An exposed phenylalanine on a helix marks this site on the heterocyst protein HesB of Trichormus variabilis. Nearby lie several strands and a loop that mixes acidic and hydrophobic residues.

Target sequence: MTVTLTEKAEFRLRAFLRGSAKDANETTKGIRISVKDGGCSGYEYLMDVTSQPQPDDLVSQQGSVLVYVDAKSAPLLEGIVIDFVEGLVESGFKFTNPNATSTCGCGKSFKAGDCSPEGVPCS

Starting nanobody sequence: QVQLVESGGGLVQPGGSLRLSCAASGFTSEEILRLYMGWFRQAPGQGLEAVAAINADGGRTYYADSVKGRFTISRDNSKNTLYLQMNSLRAEDTAVYYCAARDFLGYVRNRSFDYWGQGTLVTVSS

In silico complex, binder last:
């Protein structure tokens, strides 16, 4: 399972992890990544802080950031690159996903495989 | 209940100053530490324009070219409050100003900014 954080994404996620923790010694705290079916007629990315990954989560150390990947989502996330952009108009994590056949205009969802999208607005 | 409430708008003469505040309530202290916040404005008959933005710890700020050098965005995370100091105001700054916030984590269901205030009117007129 290959997940890549760019230098900017790693830095921003590290800041989030430190800002959320009084117990800076917590060694299992990391970012859990999964997809939720149904957004923009396809899959939506979910990214959250956790110290309690699922037992079957795939684990990747990306610099100083632990990345947990939901096992059911892993085939749809293989080879994903997560970048971070920050500015006046655009801000947030940017996902480059080789498994996506299309991405909605907002970039927060994608279509993959043989799924036929419903006419659902980006959300 | 998450809520953003703007204040500090009003009537001011050209060259004057105003300070807008945005009170953020209903966020946990953990959520506050990851919010990206900004100010937007909409003049009569115009589209929505991004004015300024600030990252969660206040270390990085961004400004529209039209306001650089005149406006300063800041935040006080201990008071959960976002500020916009507006100096050297011009007639073209007349607009409804909106506070907005974005959480970069969680389920991705929204556009660029997830939370919006109801706006405060700023009128710059002789």
């Amino acid at each position: 399972m290959t997940v890549t954080l760019t230098e900017k994404a790693e830095f921003r996620l590290r800041a989030f992890l430190r800002g959320s923790a009084k117990d800076a010694n917590e060694t299992t705290k990391g970012i859990r990544i999964s997809v939720k079916d149904g957004g923009c007629s396809g899959y939506e990315y979910l990214m959250d802080v956790t110290s309690q990954p699922q037992p079957d989560d795939l684990v990747s150390q990306q610099g100083s950031v632990l990345v947990y990947v939901d096992a059911k989502s892993a085939p749809l996330l293989e080879g994903i690159v997560i970048d971070f952009v920050e500015g006046l108009v655009e801000s947030g994590f940017k996902f480059t996903n080789p498994n996506a056949t299309s991405t909605c205009g907002c970039g927060k969802s994608f279509k993959a495989g043989d799924c036929s999208p419903e006419g659902v607005p980006c959300s | 209940q998450v809520q953003l409430v703007e204040s500090g708008g009003g009537l001011v003469q050209p060259g004057g100053s105003l300070r807008l505040s945005c009170a953020a309530s209903g966020f946990t202290s953990e959520e506050i530490l990851r919010l990206y916040m900004g100010w937007f404005r909409q003049a009569p008959g115009q589209g929505l324009e991004a004015v300024a933005a600030i990252n969660a710890d206040g270390g990085r700020t961004y400004y529209a070219d039209s306001v650089k050098g005149r406006f300063t965005i800041s935040r006080d995370n201990s008071k959960n409050t976002l500020y916009l100091q507006m100096n050297s105001l011009r007639a073209e700054d007349t607009a409804v100003y909106y506070c907005a916030a974005r959480d970069f984590l969680g389920y991705v269901r929204n556009r660029s900014f997830d939370y919006w205030g109801q706006g405060t009117l700023v009128t710059v007129s002789s």

All structures, and all verdicts on whether binding rises, falls or holds, are computed rather than measured. Numbering is sequential along each chain and follows no antibody scheme. Each variant is built on, and compared with, the best design so far, called the template.

## Variant 1: CDR3 position 109

Is predicted binding tighter, looser or the same with R109->Y? About the same. The arginine only grazes target E44. In a shifted pose, the tyrosine lies against target E90 and G105 to G107 and hydrogen-bonds to the backbone of C104 and G105. Losses elsewhere, including binder R102's bond to target S91, may offset these gains. The template stays.

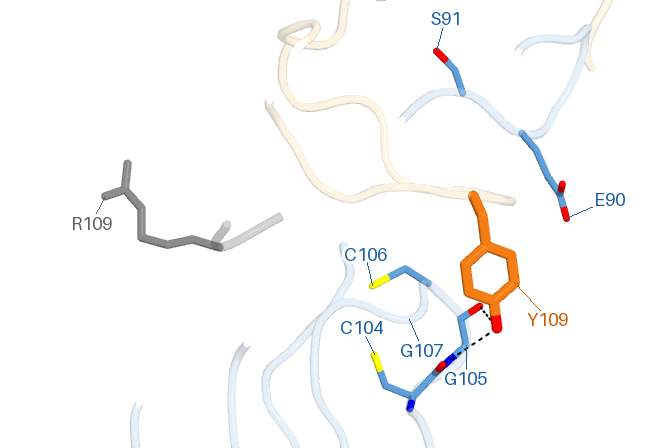
R109->Y near target E90 and C104 to G107, with the old binder overlaid on the new pose (old side chain gray, new orange, target residues blue). Each close-up shows one of several predicted models, with close polar atoms joined by dashes; the text goes by what most predictions agree on, which may be fewer bonds.

## Variant 2: CDR1 and CDR2

Does Y36->S/R60->Q enhance predicted affinity over the template? No, it diminishes it. Binder Y36 rests on target E86 and S91 and hydrogen-bonds to the G87 backbone, while binder R60 hardly reaches E86. The variant cannot be placed reliably and is dropped. Losing the tyrosine is the likelier cause, though neither mutation is tested alone.

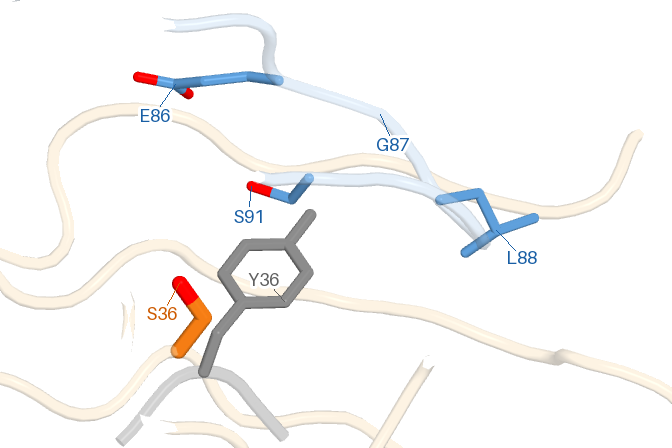
Y36->S beside target E86, G87, L88 and S91.

## Variant 3: CDR2 and CDR3

Would you expect Y62->N/R102->Q to help the binder engage HesB? No, it is predicted to hinder engagement. Binder Y62 covers target E86 to L88 and hydrogen-bonds to E86, and binder R102 bonds to the target's S91 backbone. No dependable pose emerges, and the template stays. The shorter amides may fail to reach this loop, outweighing any relief from removing R102's charge near target K108.

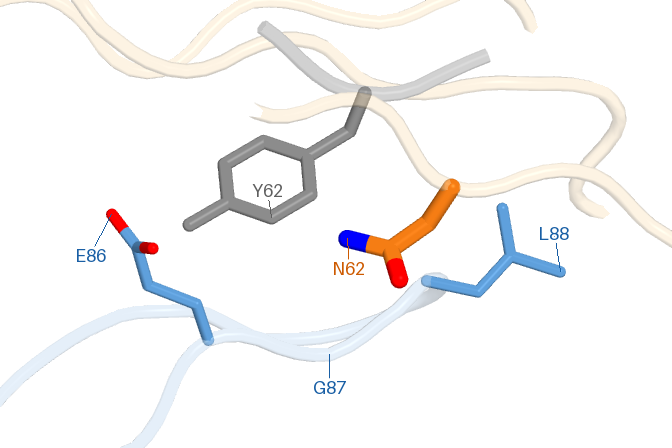
Y62->N beside target E86, G87 and L88.

## Variant 4: Two CDR3 aromatics

Does F104->Q/Y107->P improve binding? Yes, by a large predicted margin. Binder F104 sits against target F16, F84 and S91 to F93. Glutamine keeps F16 and F84 and adds hydrogen bonds to E86 and S91, suggesting that this partly polar spot suits an amide. Binder Y107 touches target K36 and L46, whereas proline, which restricts the backbone, meets F95.

The pose shifts, and binder G106 loses its backbone bond to target M47. Neither mutation can take sole credit, and both enter the template.

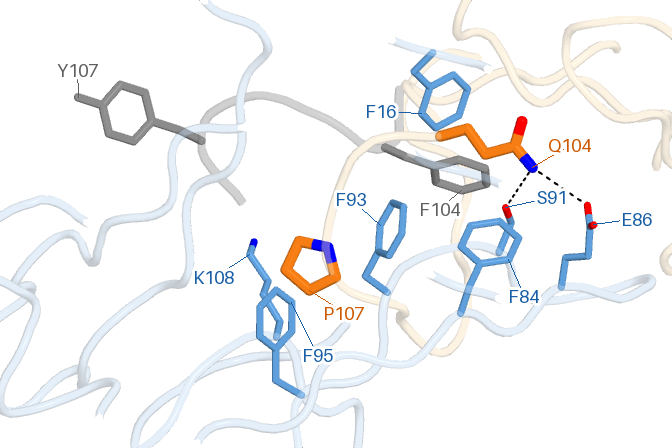
F104->Q/Y107->P among target F16, F84, E86, S91 and F95.

## Variant 5: Two CDR1 charges

Suppose E30->N/R34->N were present: would this be a poorer binder? Yes, it is predicted to be. Binder N30 keeps the hydrogen bond to the target's A21 backbone but loses the glutamate's packing against S20 and A21, while binder N34 still touches target F16. In CDR3, Q104 and L105 lose contact with target F16 and M47 respectively. Reduced packing may outweigh several new hydrogen bonds, and the pair is dropped.

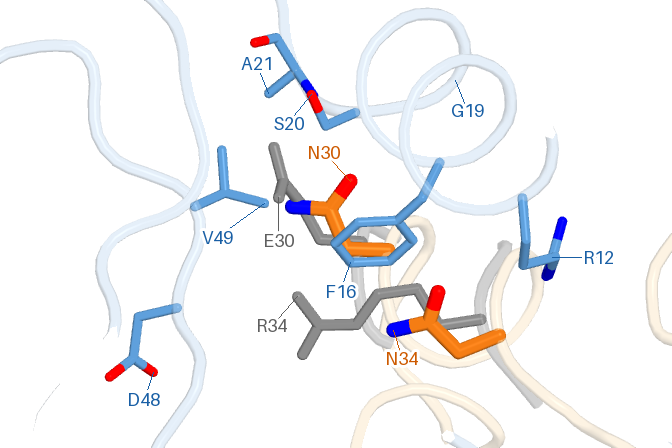
E30->N/R34->N near target F16, S20 and A21.

## Variant 6: CDR3 positions 111 and 112

What does R111->G/S112->G do to predicted affinity? It leaves it about unchanged. Both original residues merely brush target V89, and binder R111 also skims target S123. G111 forms a backbone hydrogen bond with V89, while G112 has no lasting contact. These side chains seem to contribute little, and the template stays.

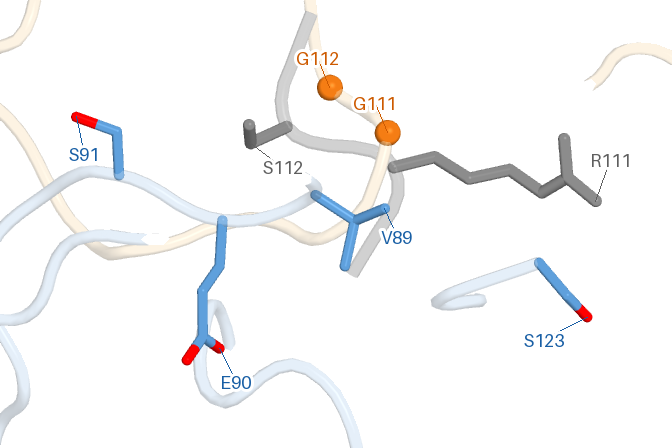
R111->G/S112->G near target V89 and S123.

## Variant 7: CDR3 positions 104 and 105

Is binding tighter, looser or the same with Q104->M/L105->V? It is predicted to be far looser. Methionine cannot reproduce the glutamine's hydrogen bonds to target E86 and S91, and valine has less reach than the leucine that spans target F16, M47 and D48. Either loss could matter, but there is no trustworthy pose to inspect. The template keeps Q104 and L105.

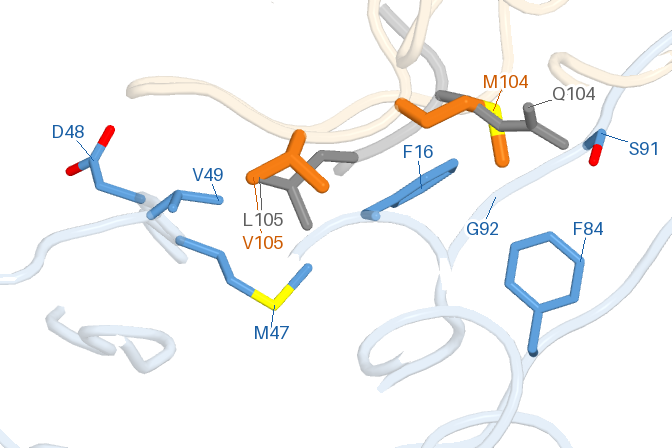
Q104->M/L105->V among target F16, M47, D48, F84 and S91.

## Variant 8: CDR3 position 108

Does V108->E enhance predicted affinity? No, it probably diminishes it. The valine nestles among target V85, E90, G92 and K94 and pairs its backbone with F93. Glutamate gives up these contacts and lies against target K108 instead, perhaps because a negative charge fits poorly beside E90. Valine is retained.

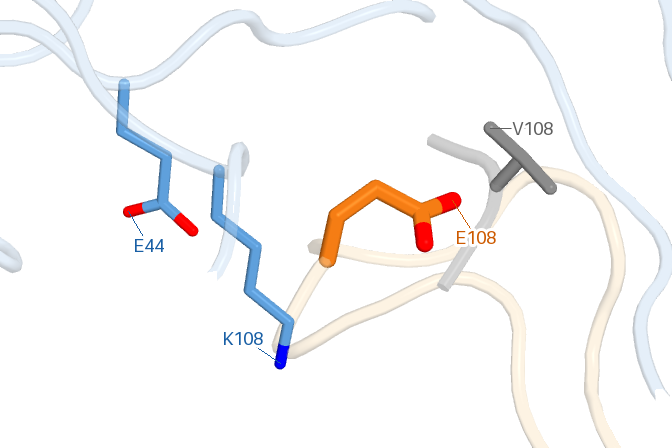
V108->E near target E44 and K108, with the old binder overlaid on the new pose.

## Variant 9: CDR2 position 57

Would you expect D57->W to help engagement? No, modelled engagement seems unaffected. The aspartate scarcely meets target R12, while tryptophan lies across F16, G19 and S20. However, the pose shifts, and binder E30 and L33 lose contacts with target G19 to A21. One grip on this region seems to replace another, and the template stays.

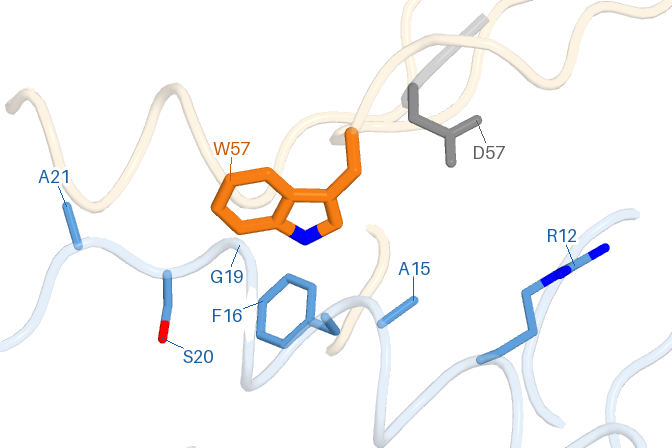
D57->W beside target R12, F16, G19 and S20.

## Variant 10: CDR2 position 60

Does R60->S improve binding? No, the prediction is roughly neutral. The arginine makes only glancing contact with target E86, whereas serine hydrogen-bonds to R12 and E86. Salt bridges also appear elsewhere, though binder R34 leaves target F16. The contacts do not explain the lack of benefit, and the mutation is not kept.

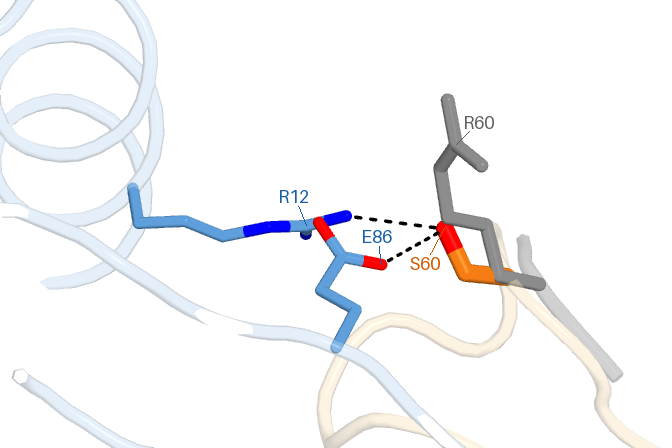
R60->S beside target R12 and E86.

## Variant 11: CDR3 positions 106 and 112

Suppose G106->Q/S112->G were present: would binding be poorer? Probably, according to the prediction. Binder position 106 keeps its backbone hydrogen bond to target F93, and position 112 loses only a faint touch on target V89. Binder L105 comes away from target F16, which may cost more than a new salt bridge between binder R60 and target E86 returns. The template stays.

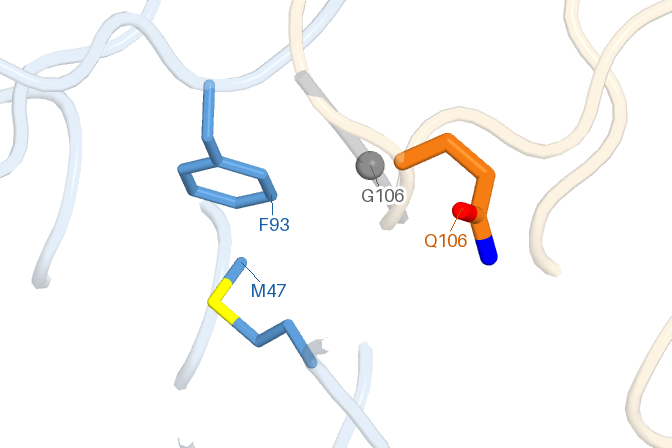
G106->Q, one of the paired mutations, near target M47 and F93.

## Variant 12: Position 106 alone

What does G106->Q alone do to predicted affinity? It leaves it much the same. The bond to target F93 persists, as it uses only backbone atoms. The probable loss in variant 11 may therefore reflect S112->G or the combination, although S112->G is tolerated alongside R111->G. The template keeps G106.

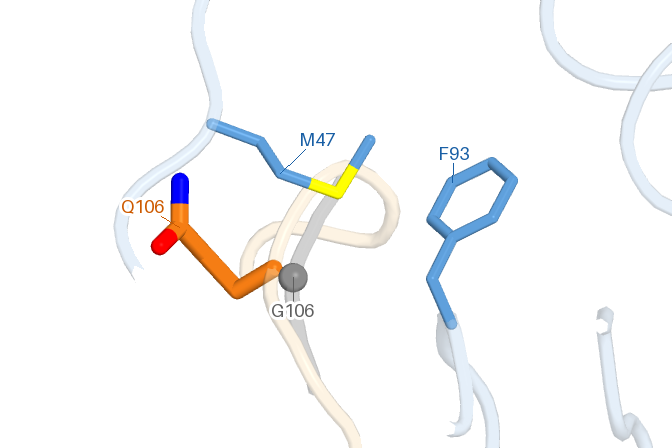
G106->Q near target M47 and F93.

## Variant 13: CDR1 position 30

Is computed binding tighter, looser or the same with E30->S? About the same. Like the glutamate, serine touches target S20 and hydrogen-bonds to the A21 backbone, though it no longer packs against A21. A negative charge seems unnecessary here, and the template is unchanged.

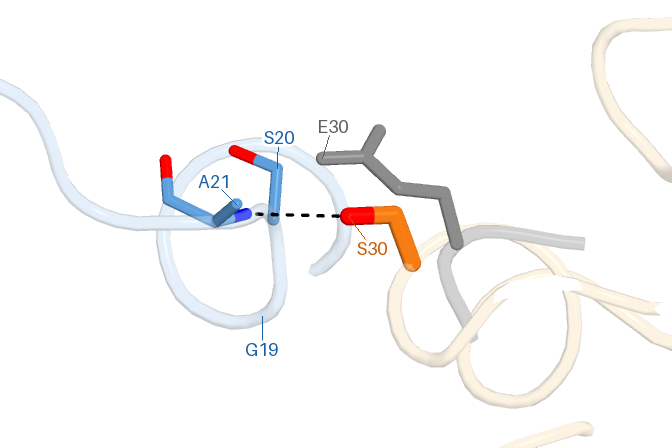
E30->S beside target G19, S20 and A21.

## Variant 14: Positions 57 and 111

Does D57->I/R111->G enhance predicted affinity? Yes, it does. In CDR2, isoleucine replaces a marginal contact with target R12 by packing against A15 and F16, a nonpolar surface that should suit it. CDR3 position 111 only skims target V89 before and after. Binder Y36, F40 and Y62 gain contacts with target L88, V89 and S91 respectively.

The contacts point toward I57, but no variant isolates it, and the neutral tryptophan suggests that hydrophobicity alone is not enough. Both mutations join the template.

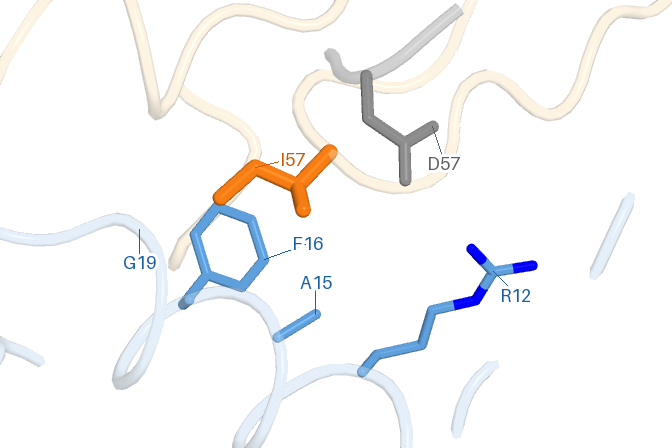
D57->I beside target R12, A15, F16 and G19.

## Variant 15: CDR2 position 55

Would you expect N55->D to help engagement? Yes, it is predicted to help. The asparagine hydrogen-bonds to target S91. Aspartate, nearly identical in shape, keeps that bond and adds a salt bridge to target R12. This charge pairing plausibly outweighs binder Y62's lost contacts with target E86, and the mutation is kept.

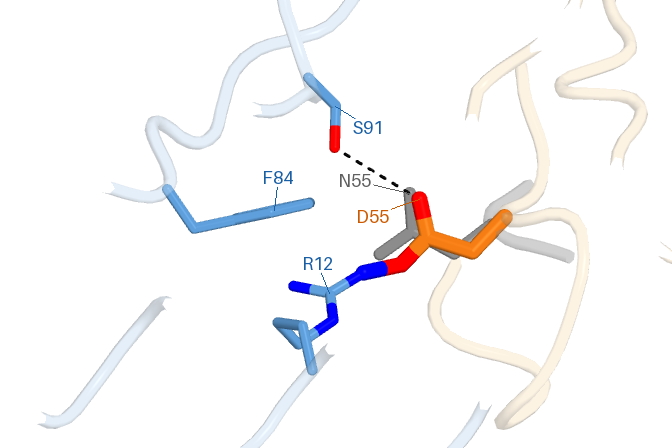
N55->D among target R12, F84 and S91.

## What HesB wants from a binder

The best design overall is variant 15, carrying N55->D/D57->I/F104->Q/Y107->P/R111->G. It is predicted to bind far better than the starting nanobody, with moderate confidence in the modelled interface.

Final sequence: QVQLVESGGGLVQPGGSLRLSCAASGFTSEEILRLYMGWFRQAPGQGLEAVAAIDAIGGRTYYADSVKGRFTISRDNSKNTLYLQMNSLRAEDTAVYYCAARDQLGPVRNGSFDYWGQGTLVTVSS

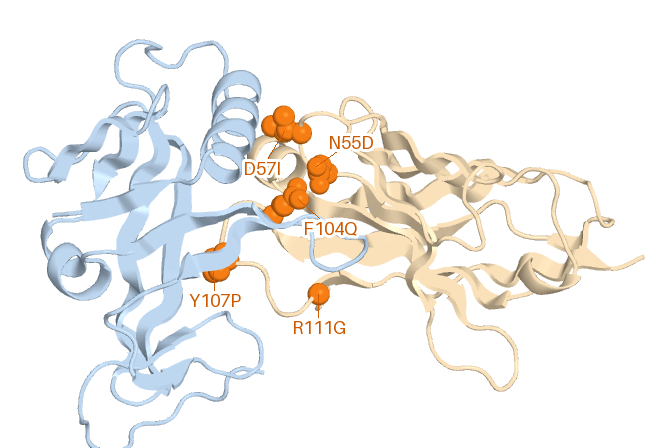
The final complex, with the target pale blue, the binder pale orange and side chains that differ from the start as orange spheres.

On the target's helix, the predictions favor aliphatic side chains around F16, supplied by binder I57 and L105, and a short acid at position 55 facing target R12. Between target F16 and S91, they favor a side chain that both packs and hydrogen-bonds, as binder Q104 does. Along the strands, they favor compact nonpolar residues: binder P107 against target Y45 and F95, and binder V108 paired with the backbone of target F93. The target loop from G87 to S91 is held by binder Y36, Y62 and R102, all long hydrogen-bond donors.

The predictions argue against shortening those loop-binding residues, putting asparagines at 30 and 34, or combining methionine at 104 with valine at 105, although all of this evidence comes from paired mutations. An acid at 108 is probably also best avoided. Binder positions 30, 60, 106 and 109 tolerate the single mutations tried, but new contacts there bring no clear predicted gain.